# Side-chain changes in a nanobody against a CheY-like receiver domain

The target is a CheY chemotaxis protein or CheY-like receiver domain from Paracoccaceae. Its site is a largely hydrophobic surface formed by helices and neighboring loops, and the binder is a 120-residue nanobody.

Target sequence: MSTLNLAGRRIFVVEDEALLAWDICAQIEACGGVVIGPAMSLAAAHDALQENSDLDGSVLDIRLGKEMAYPLIEPLEHAGVPVVFASSESREGIPSRYAHIPLFRKPIDFRQVAKQLFTGR

Starting nanobody: QVKLQQSGGGLVQPGGSLRLSCAASESVVSSAFLGWYRQAPGNQRELVATIPPDGSTYYADSVKGRFTISRDNAKNTVYLQMNNLEPGDTAVYYCNLFRLGSDDIFHSYWGQGTQVTVSS

Structure prediction before any mutation:
């Protein structure tokens, strides 16, 4: 797998730090993907979900300032959208009901994330 | 809403210099991530240089020491000074502005592109 090609897949991104948001956008776009977002807040993320259909995957920062991204998980899973977490912290603080969601430590390498989101797809 | 108007570029001999300019239609340059990208025929677009709001700079290894990114907040413009140009620098150059909107969504804006050709 020397070259990743996202072929226009639409990736929902929630990230509240500008440098990290810029970096993940650059990685996704370099692989031919389309970024939905990045949304910096839970409210903006909800609005973006309501305004955008046909998402192919999602990368959620767990902590958005004082808020957590967990409320986004159920709508995304209901829509059949694969979800991964990005965090600077370990898995210890993640509620057990979300243990099935893969966790990537920041700074992320989107090529590794894409393997998790799209393997066999 | 933000429009980026590029200027500069053209044909130059190896060892020559050019300065690219990119003016934004709104007063947003001081608070944005600004960058220059380039794309040669048959290649993917690559990052050349970037300057985040804090003024730190990053350059691709292929241009370090030869290119300088800068901004002029009063003119709402970002520049790329390109010195000691080589044929491998031949490409269309695009400026990019990346900023947080009032909707709490990060937005990316692209200039129209300008051709730089380094003749042998």
């Amino acid at each position: 797998m020397s070259t990743l090609n996202l072929a226009g897949r639409r990736i929902f991104v929630v990230e509240d730090e500008a440098l990290l948001a810029w970096d993940i956008c650059a990685q996704i776009e370099a692989c031919g993907g389309v970024v939905i977002g990045p949304a910096m807040s839970l409210a903006a993320a909800h609005d973006a979900l309501q305004e955008n259909s046909d998402l192919d995957g999602s990368v959620l920062d767990i902590r958005l300032g004082k808020e957590m991204a967990y409320p986004l998980i159920e709508p995304l899973e209901h829509a059949g959208v694969p979800v991964v977490f990005a965090s600077s912290e370990s898995r210890e603080g993640i509620p057990s009901r979300y243990a099935h969601i893969p966790l990537f430590r920041k700074p992320i390498d989107f090529r590794q994330v894409a393997k998790q989101l799209f393997t066999g797809r | 809403q933000v429009k980026l108007q590029q200027s500069g570029g053209g044909l130059v001999q190896p060892g020559g210099s050019l300065r690219l300019s990119c003016a934004a239609s709104e007063s947003v340059v001081s608070s944005a991530f600004l960058g220059w990208y380039r794309q040669a025929p048959g290649n993917q677009r690559e990052l050349v240089a970037t300057i985040p709001p804090d003024g730190s700079t990053y350059y691709a290894d292929s241009v370090k020491g030869r290119f300088t990114i800068s901004r002029d907040n009063a003119k709402n413009t970002v520049y790329l000074q390109m010195n000691n140009l080589e044929p491998g620098d031949t490409a269309v150059y695009y400026c990019n502005l990346f900023r947080l909107g009032s909707d709490d969504i990060f937005h990316s804006y692209w200039g129209q592109g300008t051709q730089v050709t380094v003749s042998s």

All structures and outcomes here are computed, so real binding may differ. Numbering is sequential along each chain rather than by an antibody scheme. Each candidate is made from, and compared with, the best design so far, called the incumbent.

## CDR3 and CDR1 on the hydrophobic surface

The first candidate, I105T, replaces a CDR3 isoleucine that lies against the target's Gly37, Pro38, Ala39 and Ala44. Predicted affinity weakens sharply, and no reliable binding pose emerges. Threonine is smaller and carries a hydroxyl, so it probably covers this nonpolar patch poorly.

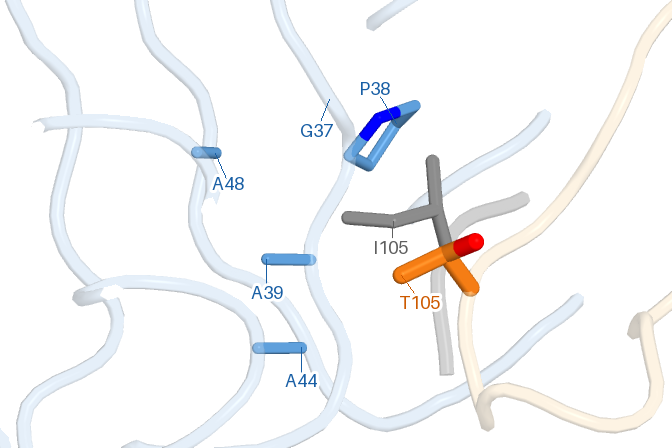
I105T overlaid on the incumbent's pose near target Gly37, Pro38, Ala39 and Ala44, with the old side chain gray, the new one orange and target residues blue. These views use one predicted model apiece and draw its polar contacts as dashes; a bond that most other predictions lack is treated as absent in the text.

F98W enlarges a CDR3 ring that rests on the target's Ala21, Trp22 and Cys25. The variant is predicted to lose much of its affinity and has no dependable pose. The indole may be too bulky for the space against this helix.

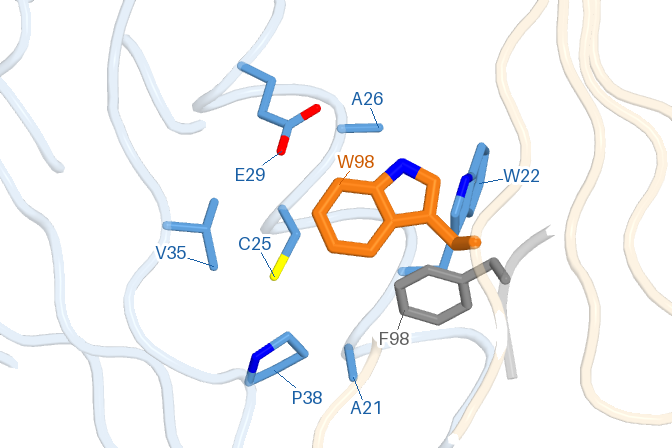
F98W beside target Ala21, Trp22 and Cys25.

F33W/D104S alters two loops. In CDR1, Phe33 touches the target's Ala18 and Leu19, while in CDR3, Asp104 contacts target Met40, bonds to it backbone to backbone and hydrogen-bonds to Ser41. The pair seems not to matter for predicted binding, and the incumbent stays. The pose differs, however: Trp33 meets the target's Trp22, Pro38 and Met40, and Ser104 touches Ala48 and forms a backbone bond with Gly37. One set of contacts apparently substitutes for another.

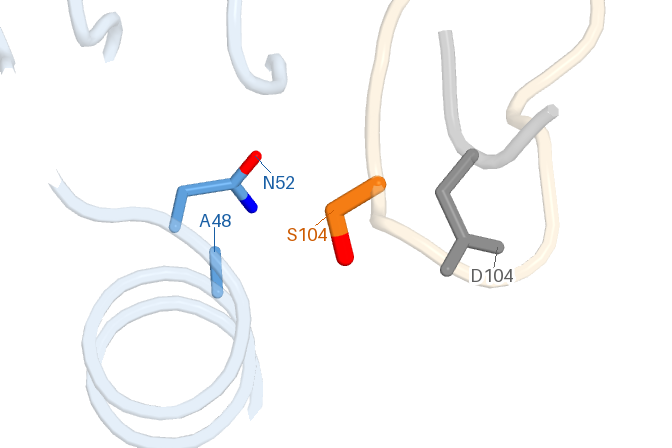
D104S near target Ala48 and Asn52, with the old binder overlaid on the new pose.

F98Y/F106R changes two CDR3 rings. Phe98 sits on the target's Ala21, Trp22 and Cys25; Phe106 covers Ala18, Ala21, Pro38 and Met40 and shares a backbone hydrogen bond with Pro38. Modelled binding worsens greatly, leaving no credible pose. Both changes bring polar groups to a nonpolar surface, and either could be responsible.

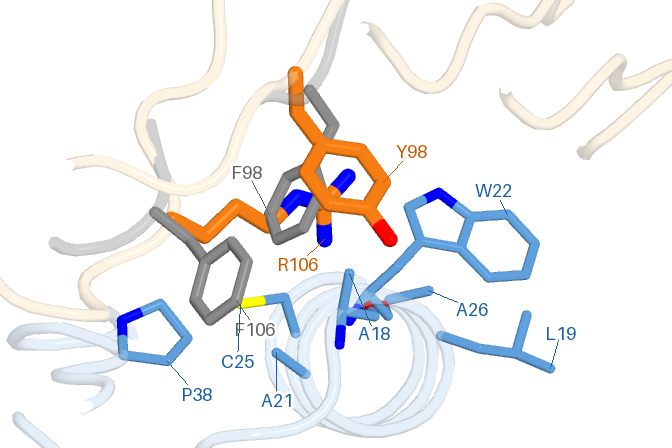
F98Y/F106R overlaid on the incumbent's pose near target Ala18, Ala21, Trp22, Cys25 and Pro38.

F33W/D104N again replaces Phe33, beside the target's Ala18 and Leu19, and Asp104, bonded to its Met40 and Ser41. Expected affinity drops steeply, and the binder cannot be placed with confidence. Since Trp33 is tolerated alongside Ser104, its effect may depend on its partner at 104 and on the pose available.

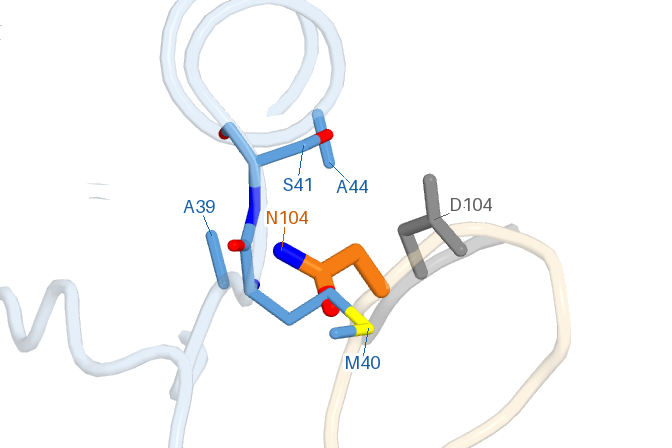
D104N overlaid on the incumbent's pose near target Met40 and Ser41.

## CDR2 and the flanks of CDR3

Y58K replaces a CDR2 tyrosine that has no stable contact with the target. The variant gains greatly in predicted affinity and becomes the incumbent. Lys58 forms no lasting contact either, so the contacts do not explain the gain.

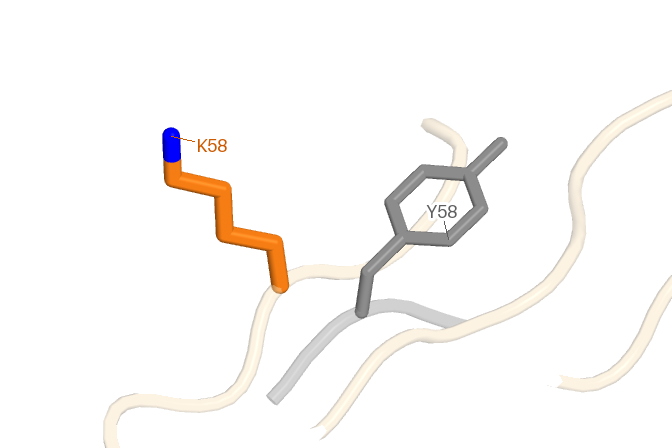
Y58K, with no target residue near enough to draw.

R99L removes the charge from a CDR3 position that also lacks a steady target contact. It seems to hurt modelled binding badly, and the incumbent stands. Leu99 acquires no partner, and the cause is unclear, although an indirect effect on the loop is possible.

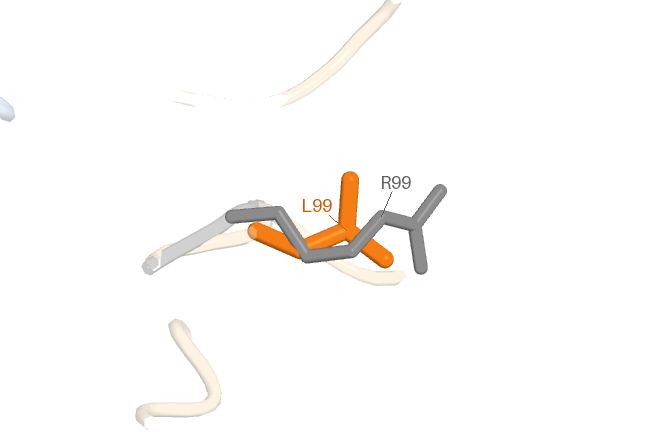
R99L, with no target residue in range.

N96R lengthens a residue at the base of CDR3 that hydrogen-bonds to the target's Trp22. Predicted binding worsens markedly. Arg96 leans on Trp22 and forms a salt bridge with target Glu29, while the binder's Ile105 and Phe106 gain contacts with Pro38 and Asp16, respectively. However, the bond to Trp22 disappears, as do those from the binder's Ser108 and Trp110 to Glu29. The salt bridge probably displaces a polar network worth more than itself.

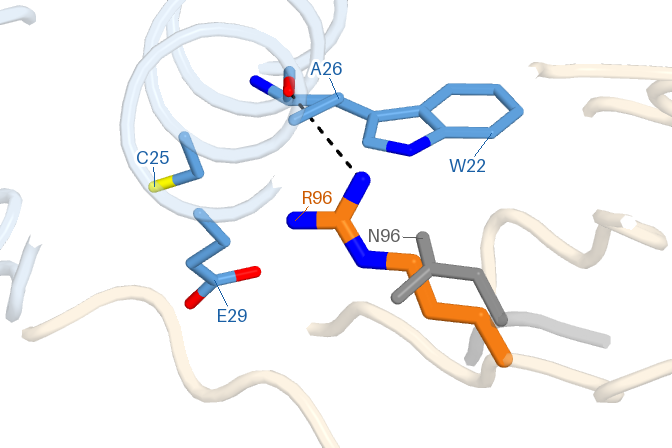
N96R beside target Trp22 and Glu29.

H107R changes a CDR3 histidine with no persistent target contact. It improves computed affinity and joins Y58K in the incumbent. Arg107 has no steady partner either, so no direct interaction accounts for the benefit.

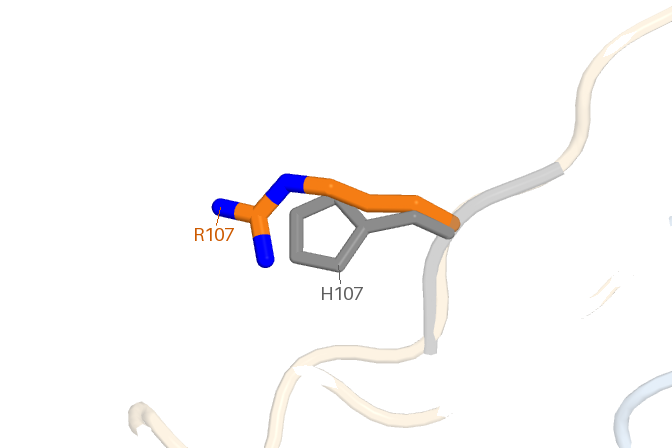
H107R, with no target residue close enough to show.

## Around the target's Trp22

F98D puts a carboxylate in place of the ring that, in the incumbent, contacts the target's Ala21, Trp22, Cys25 and Pro38. The variant suffers a large predicted loss of affinity, with no trustworthy pose. Aspartate likely fails to fill the space and is costly to bury.

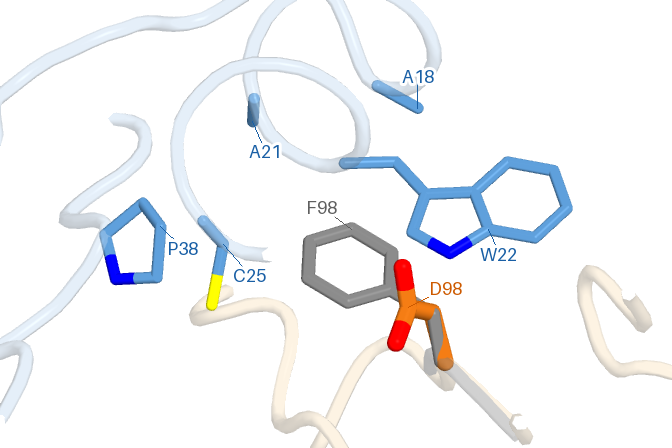
F98D overlaid on the incumbent's pose near target Ala21, Trp22, Cys25 and Pro38.

T50A/P52L alters CDR2, where Thr50 touches the target's Trp22 and Pro52 has no regular contact. The pair seems to help predicted binding, and both changes pass into the incumbent. Ala50 still meets Trp22, and Leu52 grazes Leu19 and Trp22, although the binder's Phe98 loses contact with Pro38 and its Trp110 no longer rests against Glu29. A more hydrophobic face may suit the target's indole, but neither change can be credited alone.

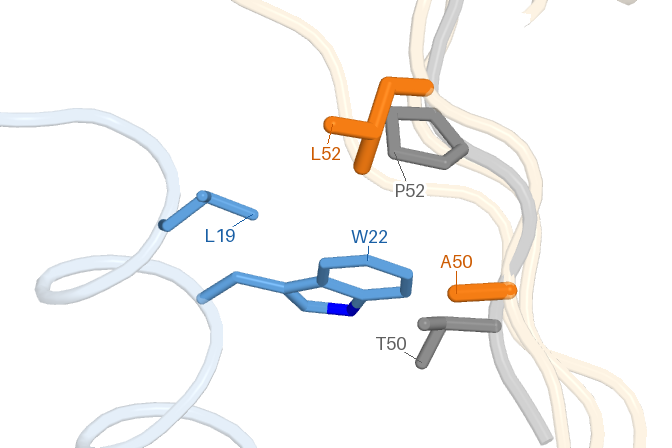
T50A/P52L beside target Leu19 and Trp22.

## The CDR3 contact face and the CDR2 rim

R99I/I105L replaces Arg99, which has no steady partner, and Ile105, now against the target's Gly37, Ala39 and Ala44. Modelled binding holds, and the incumbent is retained. Ile99 makes no stable contact, Leu105 keeps Ala39 and Ala44, and the binder's Phe98 regains Pro38. Leucine appears to be an adequate nonpolar substitute at 105. The result also cautions against blaming the R99L loss simply on the missing charge.

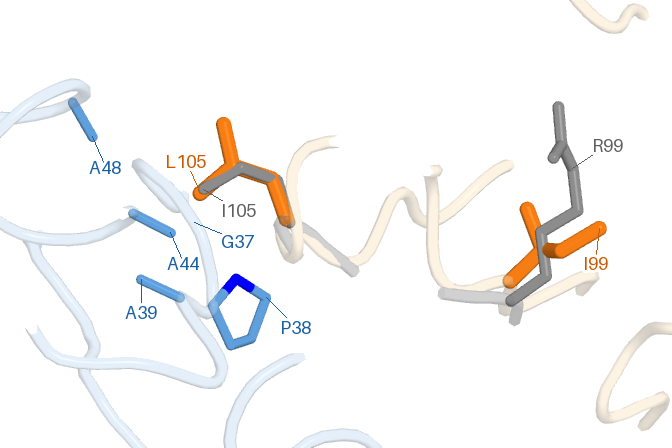
R99I/I105L, with target Gly37, Ala39 and Ala44.

F98Y/F106M changes the ring on the target's Ala21, Trp22 and Cys25 and the ring on its Ala18, Ala21, Pro38 and Met40. Predicted affinity weakens substantially. Tyr98 keeps Trp22 and Cys25 and hydrogen-bonds to Glu29; Met106 touches Trp22, Pro38 and Met40 and retains the backbone bond to Pro38. Neither reaches Ala18 or Ala21. Elsewhere, the binder's Asn96 loses its bond to Trp22, its Trp110 leaves Ala26, and its Gln44 trades target Arg111 for a bond to the Leu4 backbone. The new bonds apparently cannot offset the disturbed fit.

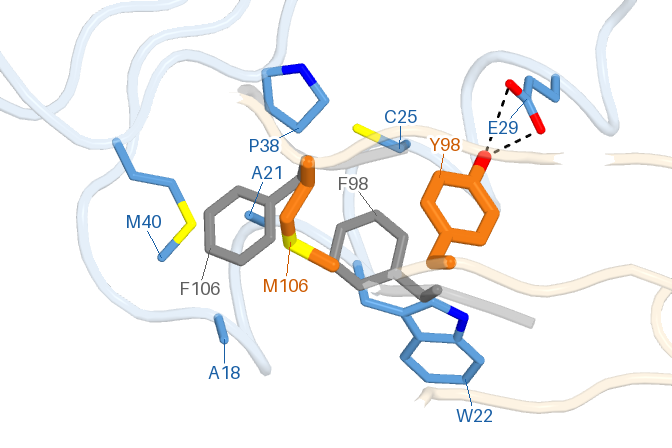
F98Y/F106M among target Ala18, Ala21, Trp22, Glu29, Pro38 and Met40.

I105M offers a longer, flexible side chain to the target's Gly37, Ala39 and Ala44, the partners of Ile105. The variant keeps its predicted affinity without displacing the incumbent. Met105 preserves those contacts and reaches Ala48, while the binder's Phe98, Asp104 and Trp110 come against Pro38, Ser41 and Glu29, respectively. This patch seems to care more about hydrophobic bulk than exact shape.

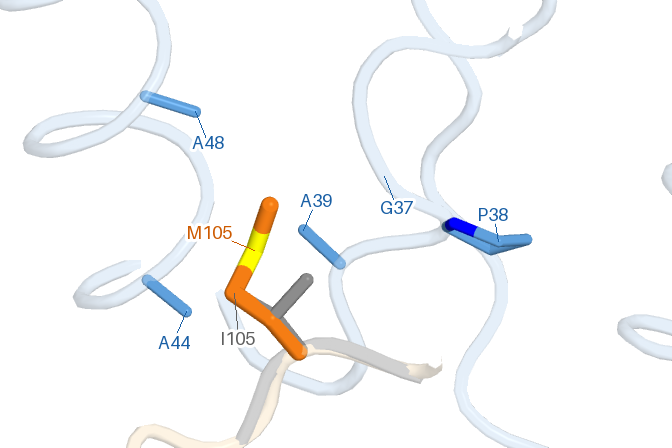
I105M near target Gly37, Ala39, Ala44 and Ala48.

F98Y alone adds a hydroxyl to the ring lying on the target's Ala21, Trp22 and Cys25. It seems to hurt computed binding severely, and no reliable pose is found. The hydroxyl probably adds unwelcome length and polarity, and this change could suffice to explain the losses of both pairs containing it.

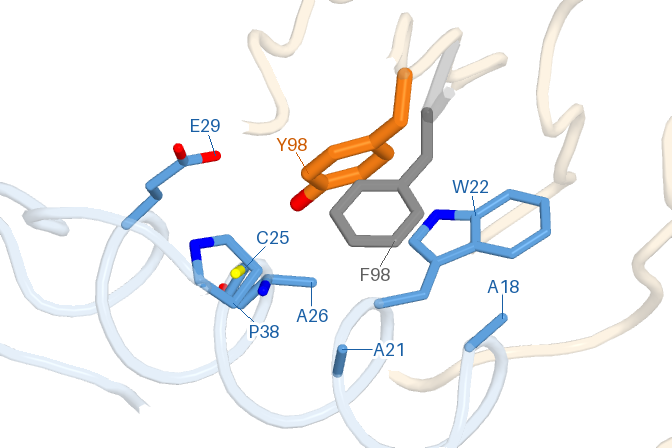
F98Y beside target Ala21, Trp22 and Cys25.

L52F enlarges the CDR2 residue that only brushes the target's Leu19 and Trp22. Predicted binding is essentially unchanged, so Leu52 stays. Phe52 settles more fully against both, and the binder's Phe98 regains Pro38, but extra contact at this rim seems to add little.

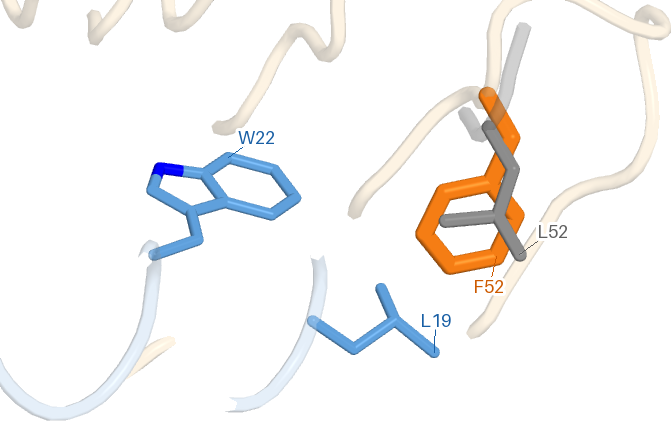
L52F beside target Leu19 and Trp22.

F106M alone removes the ring spanning the target's Ala18, Ala21, Pro38 and Met40. It weakens predicted affinity, though less than when paired with F98Y. Met106 keeps Pro38, Met40 and the backbone bond but loses Ala18 and Ala21. The binder's Phe98 and Ile105 gain Pro38, and Ile105 leaves Ala44. A broad ring probably bridges helix and loop better than a slender chain.

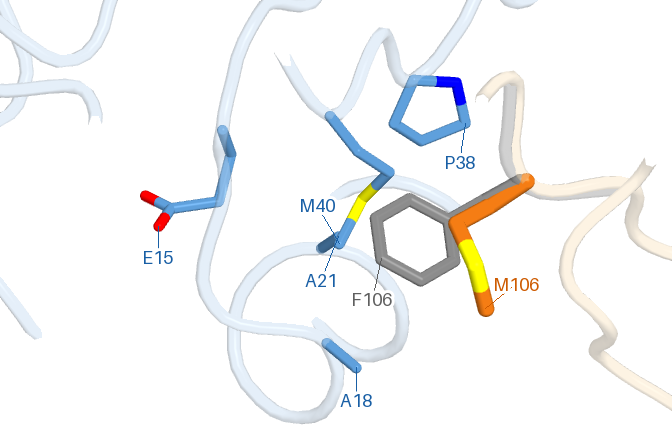
F106M near target Ala18, Ala21, Pro38 and Met40.

K58L replaces the CDR2 lysine, which by now lightly touches the target's Leu19. The variant keeps its expected affinity, and Lys58 is retained. Leu58 rests against Leu19, and the binder's Phe98 again reaches Pro38. Positive charge thus seems unnecessary here, and the earlier gain may owe more to removing tyrosine than to adding lysine.

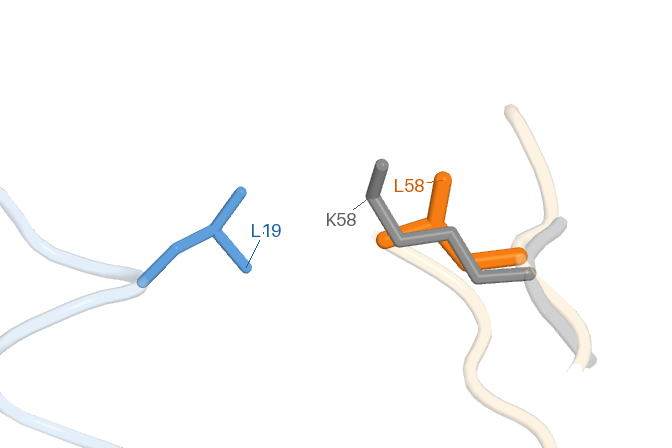
K58L beside target Leu19.

## The complex and what the target favors

The best design carries T50A/P52L/Y58K/H107R. It is predicted to bind far better than the starting nanobody, and its interface is modelled with confidence.

Final nanobody: QVKLQQSGGGLVQPGGSLRLSCAASESVVSSAFLGWYRQAPGNQRELVAAILPDGSTKYADSVKGRFTISRDNAKNTVYLQMNNLEPGDTAVYYCNLFRLGSDDIFRSYWGQGTQVTVSS

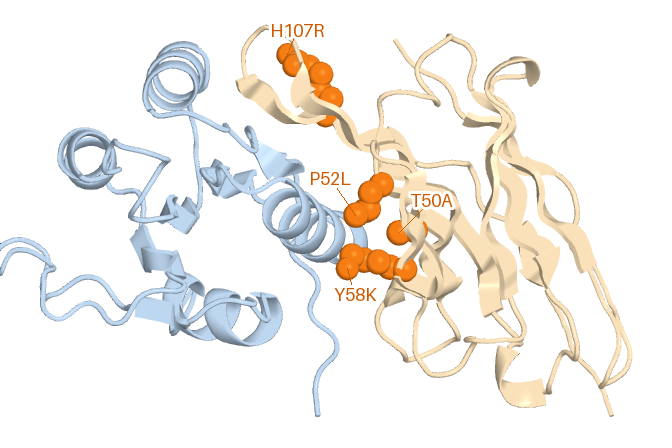
The whole final complex, with the target pale blue, the binder pale orange and side chains that differ from the start as orange spheres.

The predictions favor a hydrophobic CDR3 core. Position 98 wants phenylalanine against the target's Ala21, Trp22 and Cys25, and position 106 wants it across Ala18, Ala21, Pro38 and Met40. Position 105 needs a sizeable nonpolar side chain, such as isoleucine, methionine or probably leucine, over Ala39 and Ala44. The binder's Phe33 adds cover on Ala18, Leu19 and Trp22, and its Leu100 on Met40.

Hydrogen bonds frame this core. The backbones of binder residues 104 and 106 pair with the target's Met40 and Pro38, the binder's Asn96 and Tyr37 bond to Trp22, and its Ser108 and Trp110 bond to Glu29. The predicted gains come from the periphery: alanine at 50 together with leucine at 52, lysine at 58 (where leucine serves equally), and arginine at 107.

The predictions argue against tryptophan, tyrosine or aspartate at 98, methionine at 106, threonine at 105, leucine at 99, and Trp33 combined with Asn104. They also disfavor arginine at 96, where a salt bridge to the target's Glu29 comes at the expense of existing hydrogen bonds.